Reading a minibinder's interface with a CarD family regulator

The starting design is an 80-residue minibinder that lays its second strand along a strand of the target, with its first helix resting against a nearby loop. The target is a CarD family transcriptional regulator from Bacillota. All structures and binding changes here are computed predictions, and none has been measured.

Target sequence: MFQVGEYIVCDHNGVCKVLGIAEMPELKKDILYYQLEPVYSKGSRIFVPVDSDKLVLRRVSSEEEVEALLDEIPSIETMWISNEKKREEEYREVARRYECREWVKIIKTIYLRKKSRRLEGKKITYIDEKYMKLAEDNLYGEISIPLHLTPDKVEKFIRERINKAAVSVIEE

Starting binder sequence: DDDDRVVSVFFRASADDEGDKEEIFRRALSRVREFRDSGIPVLFIKLSRNDDGTVDVRFYLYGDDEIDEFFMSFFPDDFR

Predicted complex (target, then binder):
Amino acid sequence: MFQVGEYIVCDHNGVCKVLGIAEMPELKKDILYYQLEPVYSKGSRIFVPVDSDKLVLRRVSSEEEVEALLDEIPSIETMWISNEKKREEEYREVARRYECREWVKIIKTIYLRKKSRRLEGKKITYIDEKYMKLAEDNLYGEISIPLHLTPDKVEKFIRERINKAAVSVIEE
Amino acid sequence: DDDDRVVSVFFRASADDEGDKEEIFRRALSRVREFRDSGIPVLFIKLSRNDDGTVDVRFYLYGDDEIDEFFMSFFPDDFR
Repeated sequence: MFQVGEYIVCDHNGVCKVLGIAEMPELKKDILYYQLEPVYSKGSRIFVPVDSDKLVLRRVSSEEEVEALLDEIPSIETMWISNEKKREEEYREVARRYECREWVKIIKTIYLRKKSRRLEGKKITYIDEKYMKLAEDNLYGEISIPLHLTPDKVEKFIRERINKAAVSVIEE
Repeated sequence: DDDDRVVSVFFRASADDEGDKEEIFRRALSRVREFRDSGIPVLFIKLSRNDDGTVDVRFYLYGDDEIDEFFMSFFPDDFR
């Protein structure tokens, strides 16, 4: 059970701070709810059952876990998607886990695809743009917490490392 | 077999300048008591304060044909 003041990842809501834990008699008296504040939407409040088995609820990665992730970026494999009609479904399956490693996988995959399509004179697809934004927002938002930096400050550093790792495998 | 579609229903509540967000939330939720009594599980609830002082109360849930029908009946005349 998470404590007040902790940062957690909440399915569909990204990184949130736990503001409180209480019953909500208006809904059901026997159920406790986390009161969450999305870090990047400060005017919002989220109420989620503490024992939900339908949502991803987990602690934000520690600084040590982020450092390990950064070292692993080069070895995180990209997705192989042969059926373009299934591309969004494949991205969705990976994205719904709300794990940093999976966000990196999506970012590397889409960056390579964007580069390849540019060489063919093609623009980034709507689906790729949607999932790139989703993955970057969630990854940078989460890892900024243990690093005590704003997402903008970590974005430049992390994006370049992920994109460089994706391209360097091809250039050998 | 699982329903992947997440839908939401919301309504907008007036927020007076007093800082009692729980009272605003309670009033909004009392209007959904009939919806709650239907047994439809809610994934989570999101409150958002707008610049004009109103508060959007949004309920997130898995959608299906029955939810869509309740969604239409839940909104007063704004639904088409």

The binder's Ile45 and Leu47 form backbone hydrogen bonds with the target's Phe47 and Arg45. On the same binder strand, Phe44 sits among the target's His12, Asn13, Ile46, Val48 and Leu55. From the binder's helix, Leu29 meets target Glu26 and Leu27, and Arg26 forms a salt bridge with that glutamate. Each mutant is made from, and compared with, the best design so far, called the template.

Consider the mutant with L43M, L47Y and S48Q: does predicted binding drop? Yes, it drops. In the template's second strand, Leu43 touches target Lys54, Leu47 lies against target Phe47, and Ser48 hydrogen-bonds to target Ser44. The mutant cannot be placed reliably, so its contacts are unknown and no single substitution can be blamed.

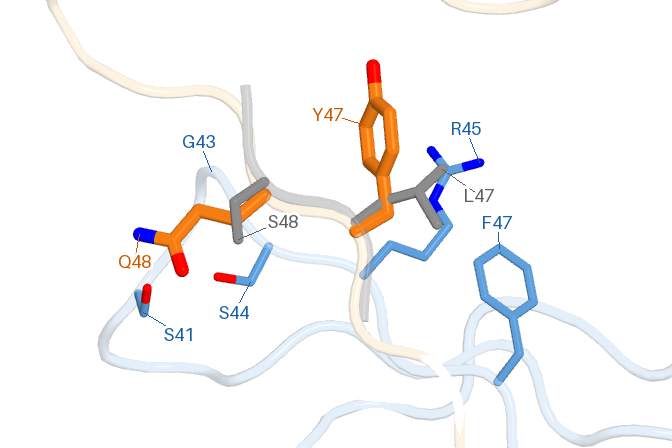
L47Y and S48Q near target Ser44, Arg45 and Phe47, with old side chains gray, new ones orange and target residues blue. Each close-up shows one of several predicted models, with close polar atoms joined by dashes; a bond that most other predictions lack is treated as absent in the text.

Is the mutant with D20T, K21Q, R36E and D78R predicted to bind worse than the template? No, it does better, and becomes the template. In the binder's helix, Arg36 only grazed target Leu27 and Lys28, whereas Glu36 settles against Leu27. An acid may suit this lysine-bearing loop better than a base. However, the binder's Gln21 also begins to brush the target, and although Thr20 and Arg78 make no lasting contact, the credit cannot be divided.

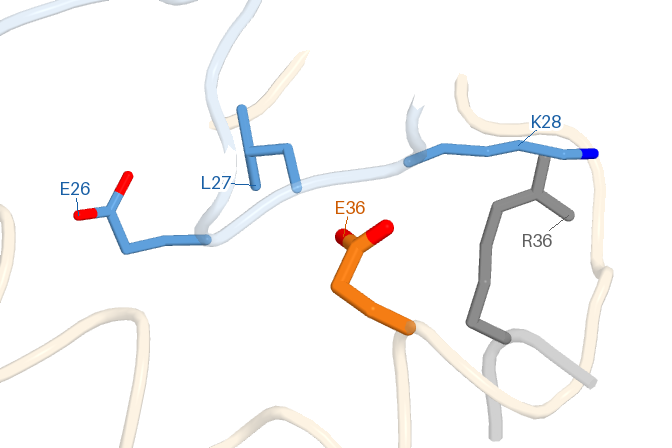
R36E beside target Glu26, Leu27 and Lys28.

Would L29K be likely to compromise the binder's modelled hold? Yes, it probably would. The helix's Leu29 touched target Glu26, Leu27 and Phe47. Lysine gains a hydrogen bond to the backbone of target Pro25 but no longer reaches Phe47, and the binder's Arg26 loses its salt bridge. The new polar contact seems a poor trade for a snug nonpolar side chain.

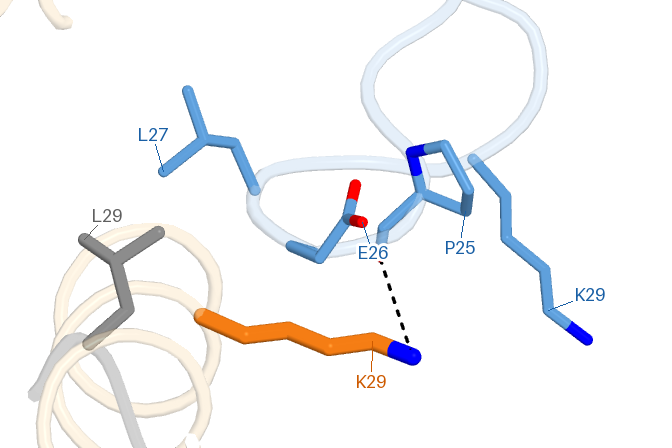
L29K near target Pro25, Glu26 and Leu27, with the old binder laid onto the new pose.

Does L43K enhance predicted binding? No, binding is essentially unaltered, and the template stays. Like the leucine, this strand lysine rests against target Lys54 and Leu55. Its long hydrocarbon stem can probably stand in for leucine while its charge points toward water.

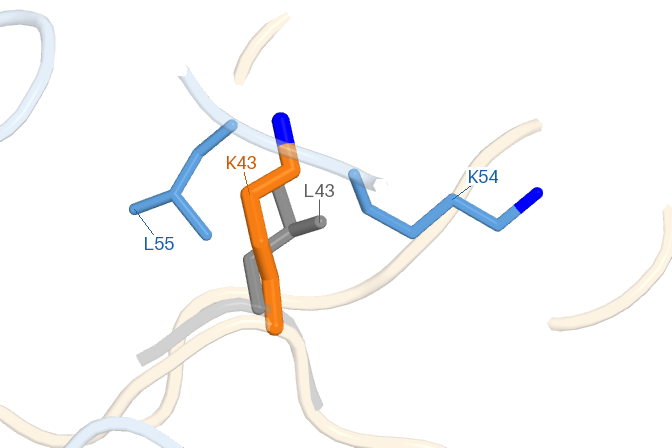
L43K beside target Lys54 and Leu55.

Is F44R harmful or helpful in the prediction? Very harmful, apparently. The binder's Phe44 filled a site formed by target His12, Asn13, Ile46 and Leu55, and with arginine no dependable arrangement emerges. The likely reason is the cost of burying a charge against the nonpolar Ile46 and Leu55.

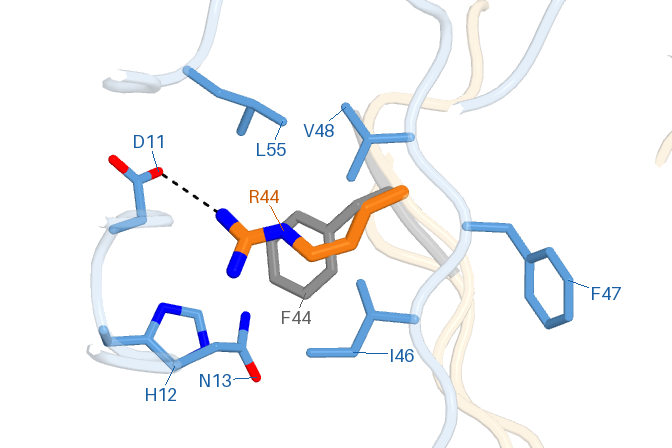
F44R among target His12, Asn13, Ile46, Val48 and Leu55.

Is computed binding worse or better with I45V? Better, and this mutant becomes the template. Valine keeps the contact with target Leu27 and the backbone bond to target Phe47. The binder's Phe44 now reaches target Val48 and its Phe59 reaches Leu27, though its Ser48 loses a hydrogen bond. A subtle resettling of the neighbors may explain the gain.

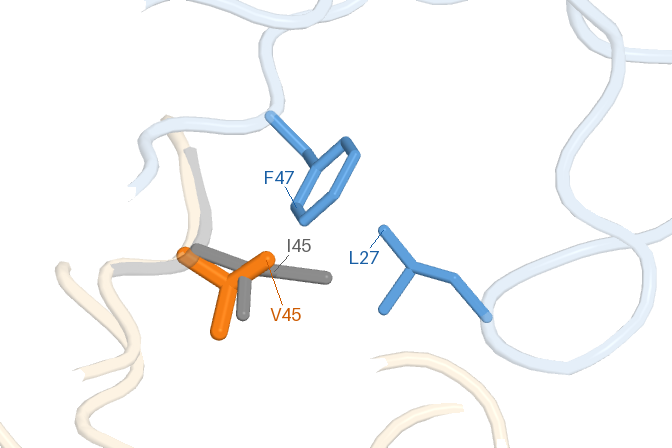
I45V beside target Leu27 and Phe47.

Take V6I, E36R and S48P together: does predicted binding drop? Yes, steeply, and the model finds no convincing placement. In the template, first-strand Val6 touches target His12, Glu36 touches target Leu27, and Ser48 skims target Gly43 and Ser44. Proline lacks a backbone NH and may distort the pairing strand, while arginine returns a positive charge near the target's lysines. Neither explanation is tested alone.

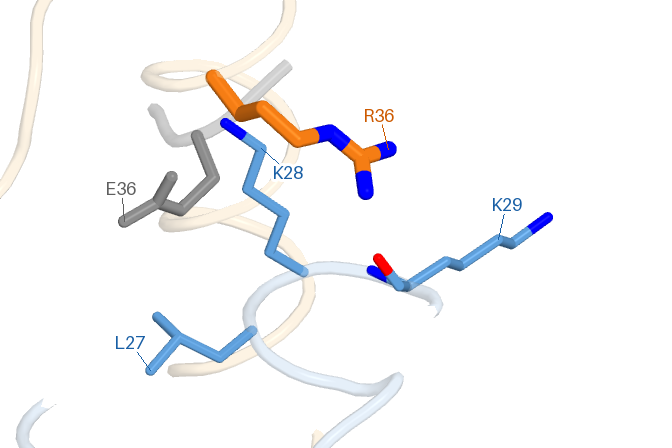
E36R near target Leu27, Lys28 and Lys29, with the mutant laid onto the earlier design's pose.

Is the mutant with V6T, F44K and L47K expected to bind worse than the template? Yes, far worse, with no trustworthy structure to inspect. Three nonpolar binder residues become polar: Val6 by target His12, Phe44 by target Ile46, Val48 and Leu55, and Leu47 by target Phe47. Lysine at 44 echoes the arginine result, though the other substitutions may contribute.

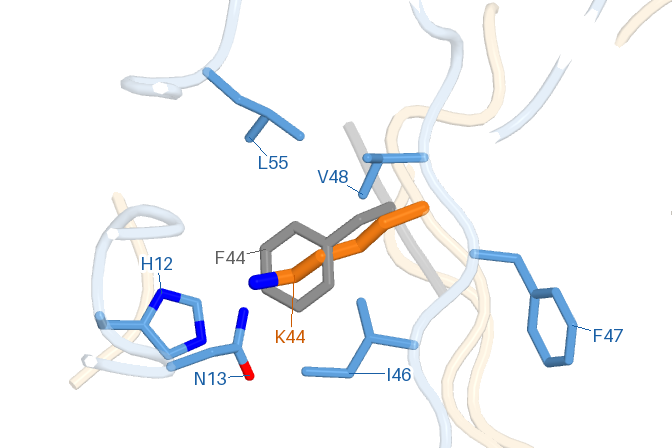
F44K among target Asn13, Ile46, Val48 and Leu55.

Would V6F, L29E, V45L and F59E compromise the modelled hold? Yes, severely. The binder shifts, and although its Phe6 adds a contact with target Leu55, Leu45 and third-strand Glu59 both let go of target Leu27. The binder's Glu29 sits against target Glu26, whose salt bridge with binder Arg26 disappears. Lost nonpolar cover and adjacent acids are both plausible causes.

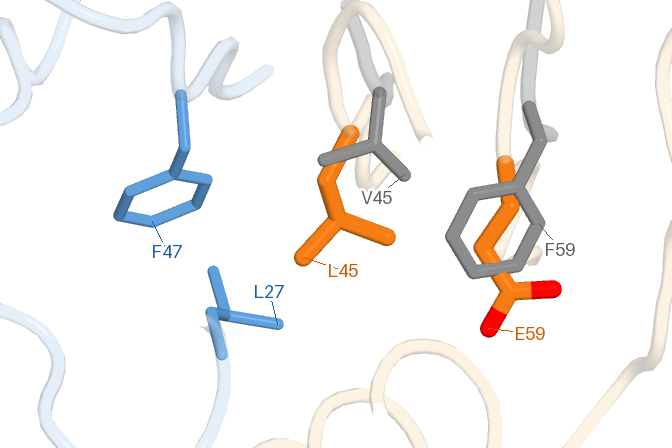
V45L and F59E near target Leu27 and Phe47.

Do F44M, V45W and Y62E together enhance predicted binding? Yes, they do, and the mutant becomes the template. The binder shifts, and where the side chain of Val45 touched only target Leu27, Trp45 spreads across Met24, Leu27, Tyr33 and Phe47 while keeping its backbone bond. The binder's Met44 retains target Ile46, Val48 and Leu55. On the third strand, Glu62 replaces tyrosine's contacts with target Lys54 by a salt bridge. Broader nonpolar burial and charge pairing both make sense, but their shares are unknown.

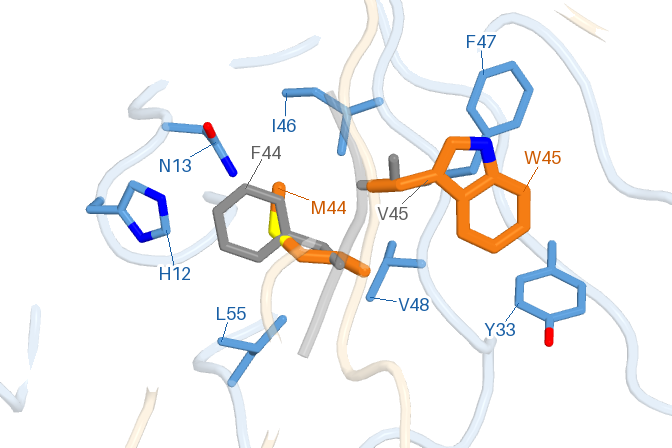
F44M and V45W with target Tyr33, Ile46, Phe47, Val48 and Leu55.

Is combining R33S, E36G and Y60N harmful or helpful in the model? Very harmful, apparently. In the binder's helix, Ser33 lacks the hydrogen bond that arginine made to the backbone of target Glu26, and Gly36 gives up a salt bridge with target Lys29. On the third strand, Asn60 scarcely reaches target His12, where tyrosine rested. The shorter side chains probably loosen several edges of the interface at once.

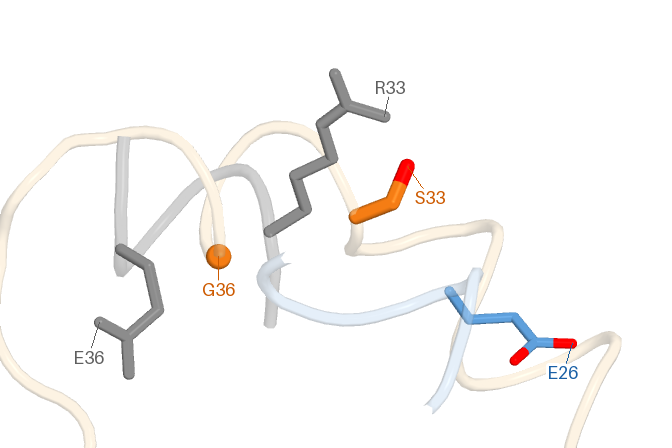
R33S and E36G near target Glu26, with the old binder laid onto the new pose.

Is predicted binding worse or better with F59V? Much worse. Neither residue makes lasting contact with the target here, so direct contacts do not explain it. The binder's Trp45 loses target Tyr33 and its Lys46 loses a hydrogen bond to target Asn13, suggesting that Phe59 supports the binding strand from within the binder.

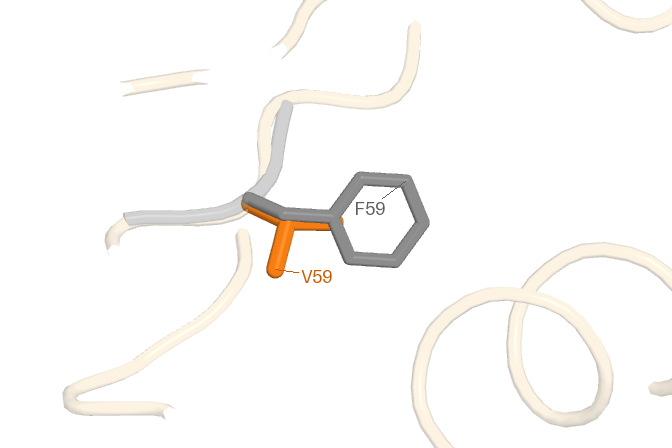
F59V, with no target residue close enough to be drawn.

Judge the mutant with D3Y, E36N and M44Q: does computed binding drop? Yes, it drops. The binder's Gln44 hydrogen-bonds to target His12 and Asn13 but leaves Ile46, which methionine covered. Asn36 loses the salt bridge to target Lys29, Lys46 loses its bond to Asn13, and loop residue Tyr3 gives up a glancing contact with target Arg96. The new hydrogen bonds apparently fail to cover these losses.

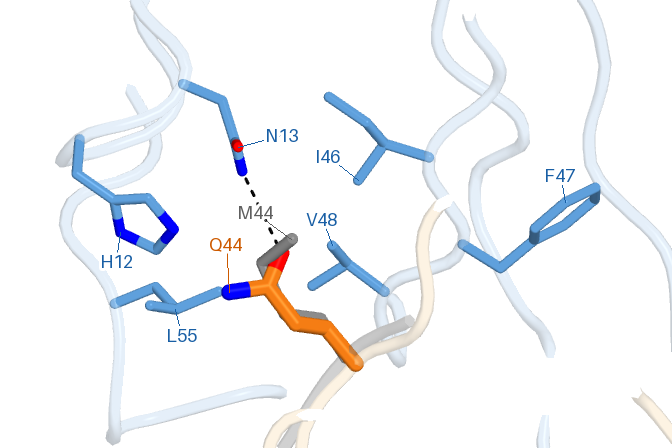
M44Q among target His12, Asn13, Ile46, Val48 and Leu55.

Is the K46F mutant predicted to bind worse than the template? Yes, far worse. Both side chains lie against target Ile46, but only lysine can hydrogen-bond to target Asn13. Small contacts gained elsewhere do not compensate, so this strand position seems to benefit from a long side chain with a polar tip.

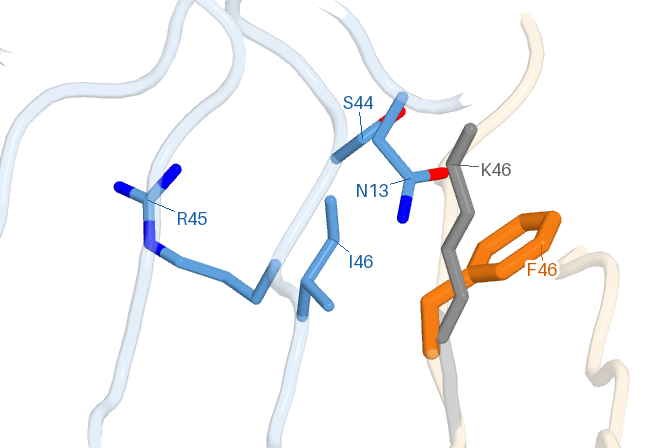
K46F near target Asn13, Ser44 and Ile46.

Would L29V, S30K, D37G and M44Q compromise the expected hold? Yes, greatly. The binder's Val29 trades target Met24 for Leu27, and Gln44 again bonds to target His12 and Asn13, this time leaving both Ile46 and Val48. Helix positions 30 and 37 stay clear of the target, though glycine may destabilize that helix. Weaker nonpolar packing is a reasonable but unisolated explanation.

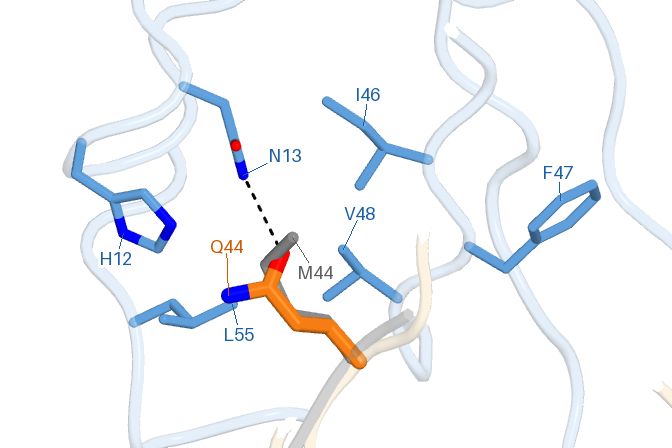
M44Q with target His12, Asn13, Ile46, Val48 and Leu55.

Do L43F, M44F and K46S enhance predicted binding? No, they reduce it sharply. The binder's Phe43 still touches target Lys54, but the salt bridge from its Glu62 to that lysine vanishes, and Ser46 makes no bond to target Asn13. Phe44 regains target His12 and Asn13 and served in earlier templates, so the lost polar links are the likelier cause.

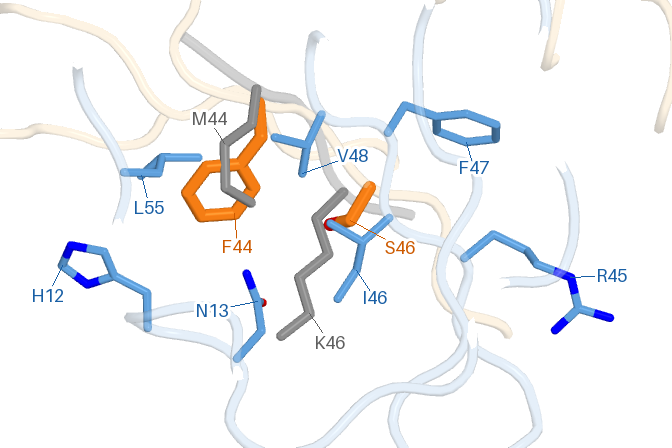
M44F and K46S near target His12, Asn13, Ile46 and Leu55.

The best design is the template that arose from F44M, V45W and Y62E, which also carries D20T, K21Q, R36E and D78R. It is predicted to bind far better than the start, with a confidently modelled interface.

Final binder sequence: DDDDRVVSVFFRASADDEGTQEEIFRRALSRVREFEDSGIPVLMWKLSRNDDGTVDVRFYLEGDDEIDEFFMSFFPDRFR

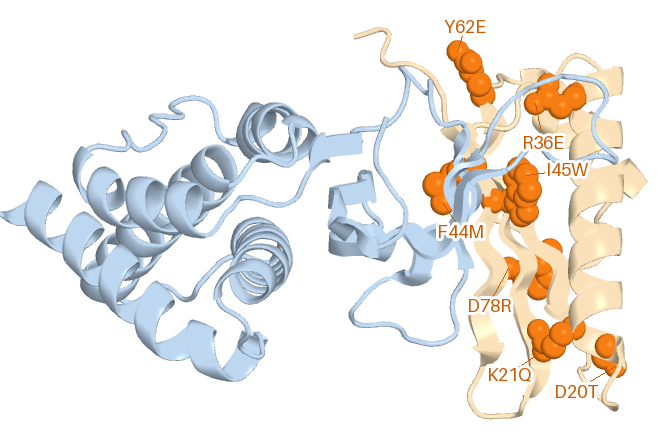
The final complex, with the target pale blue, the binder pale orange and side chains that differ from the start as orange spheres.

The predictions favor a binder strand paired through positions 45 and 47 with the target's Phe47 and Arg45. Binder position 44 wants a nonpolar side chain, methionine or phenylalanine, against target Ile46, Val48 and Leu55. Position 45 has room for tryptophan across target Met24, Leu27, Tyr33 and Phe47, with leucines at 29 and 47 nearby and Phe59 in apparent support. At the rim, the favored design pairs binder Lys46 with target Asn13, Arg33 with the Glu26 backbone, Glu36 with Lys29, Glu62 with Lys54 and Tyr60 with His12, though of these only Lys46 is changed on its own. Position 43 tolerates lysine. The predictions argue against charge at 29 or 44, phenylalanine at 46 and shrinking Phe59, and more tentatively against glutamine at 44, proline in the pairing strand and shortening the rim side chains.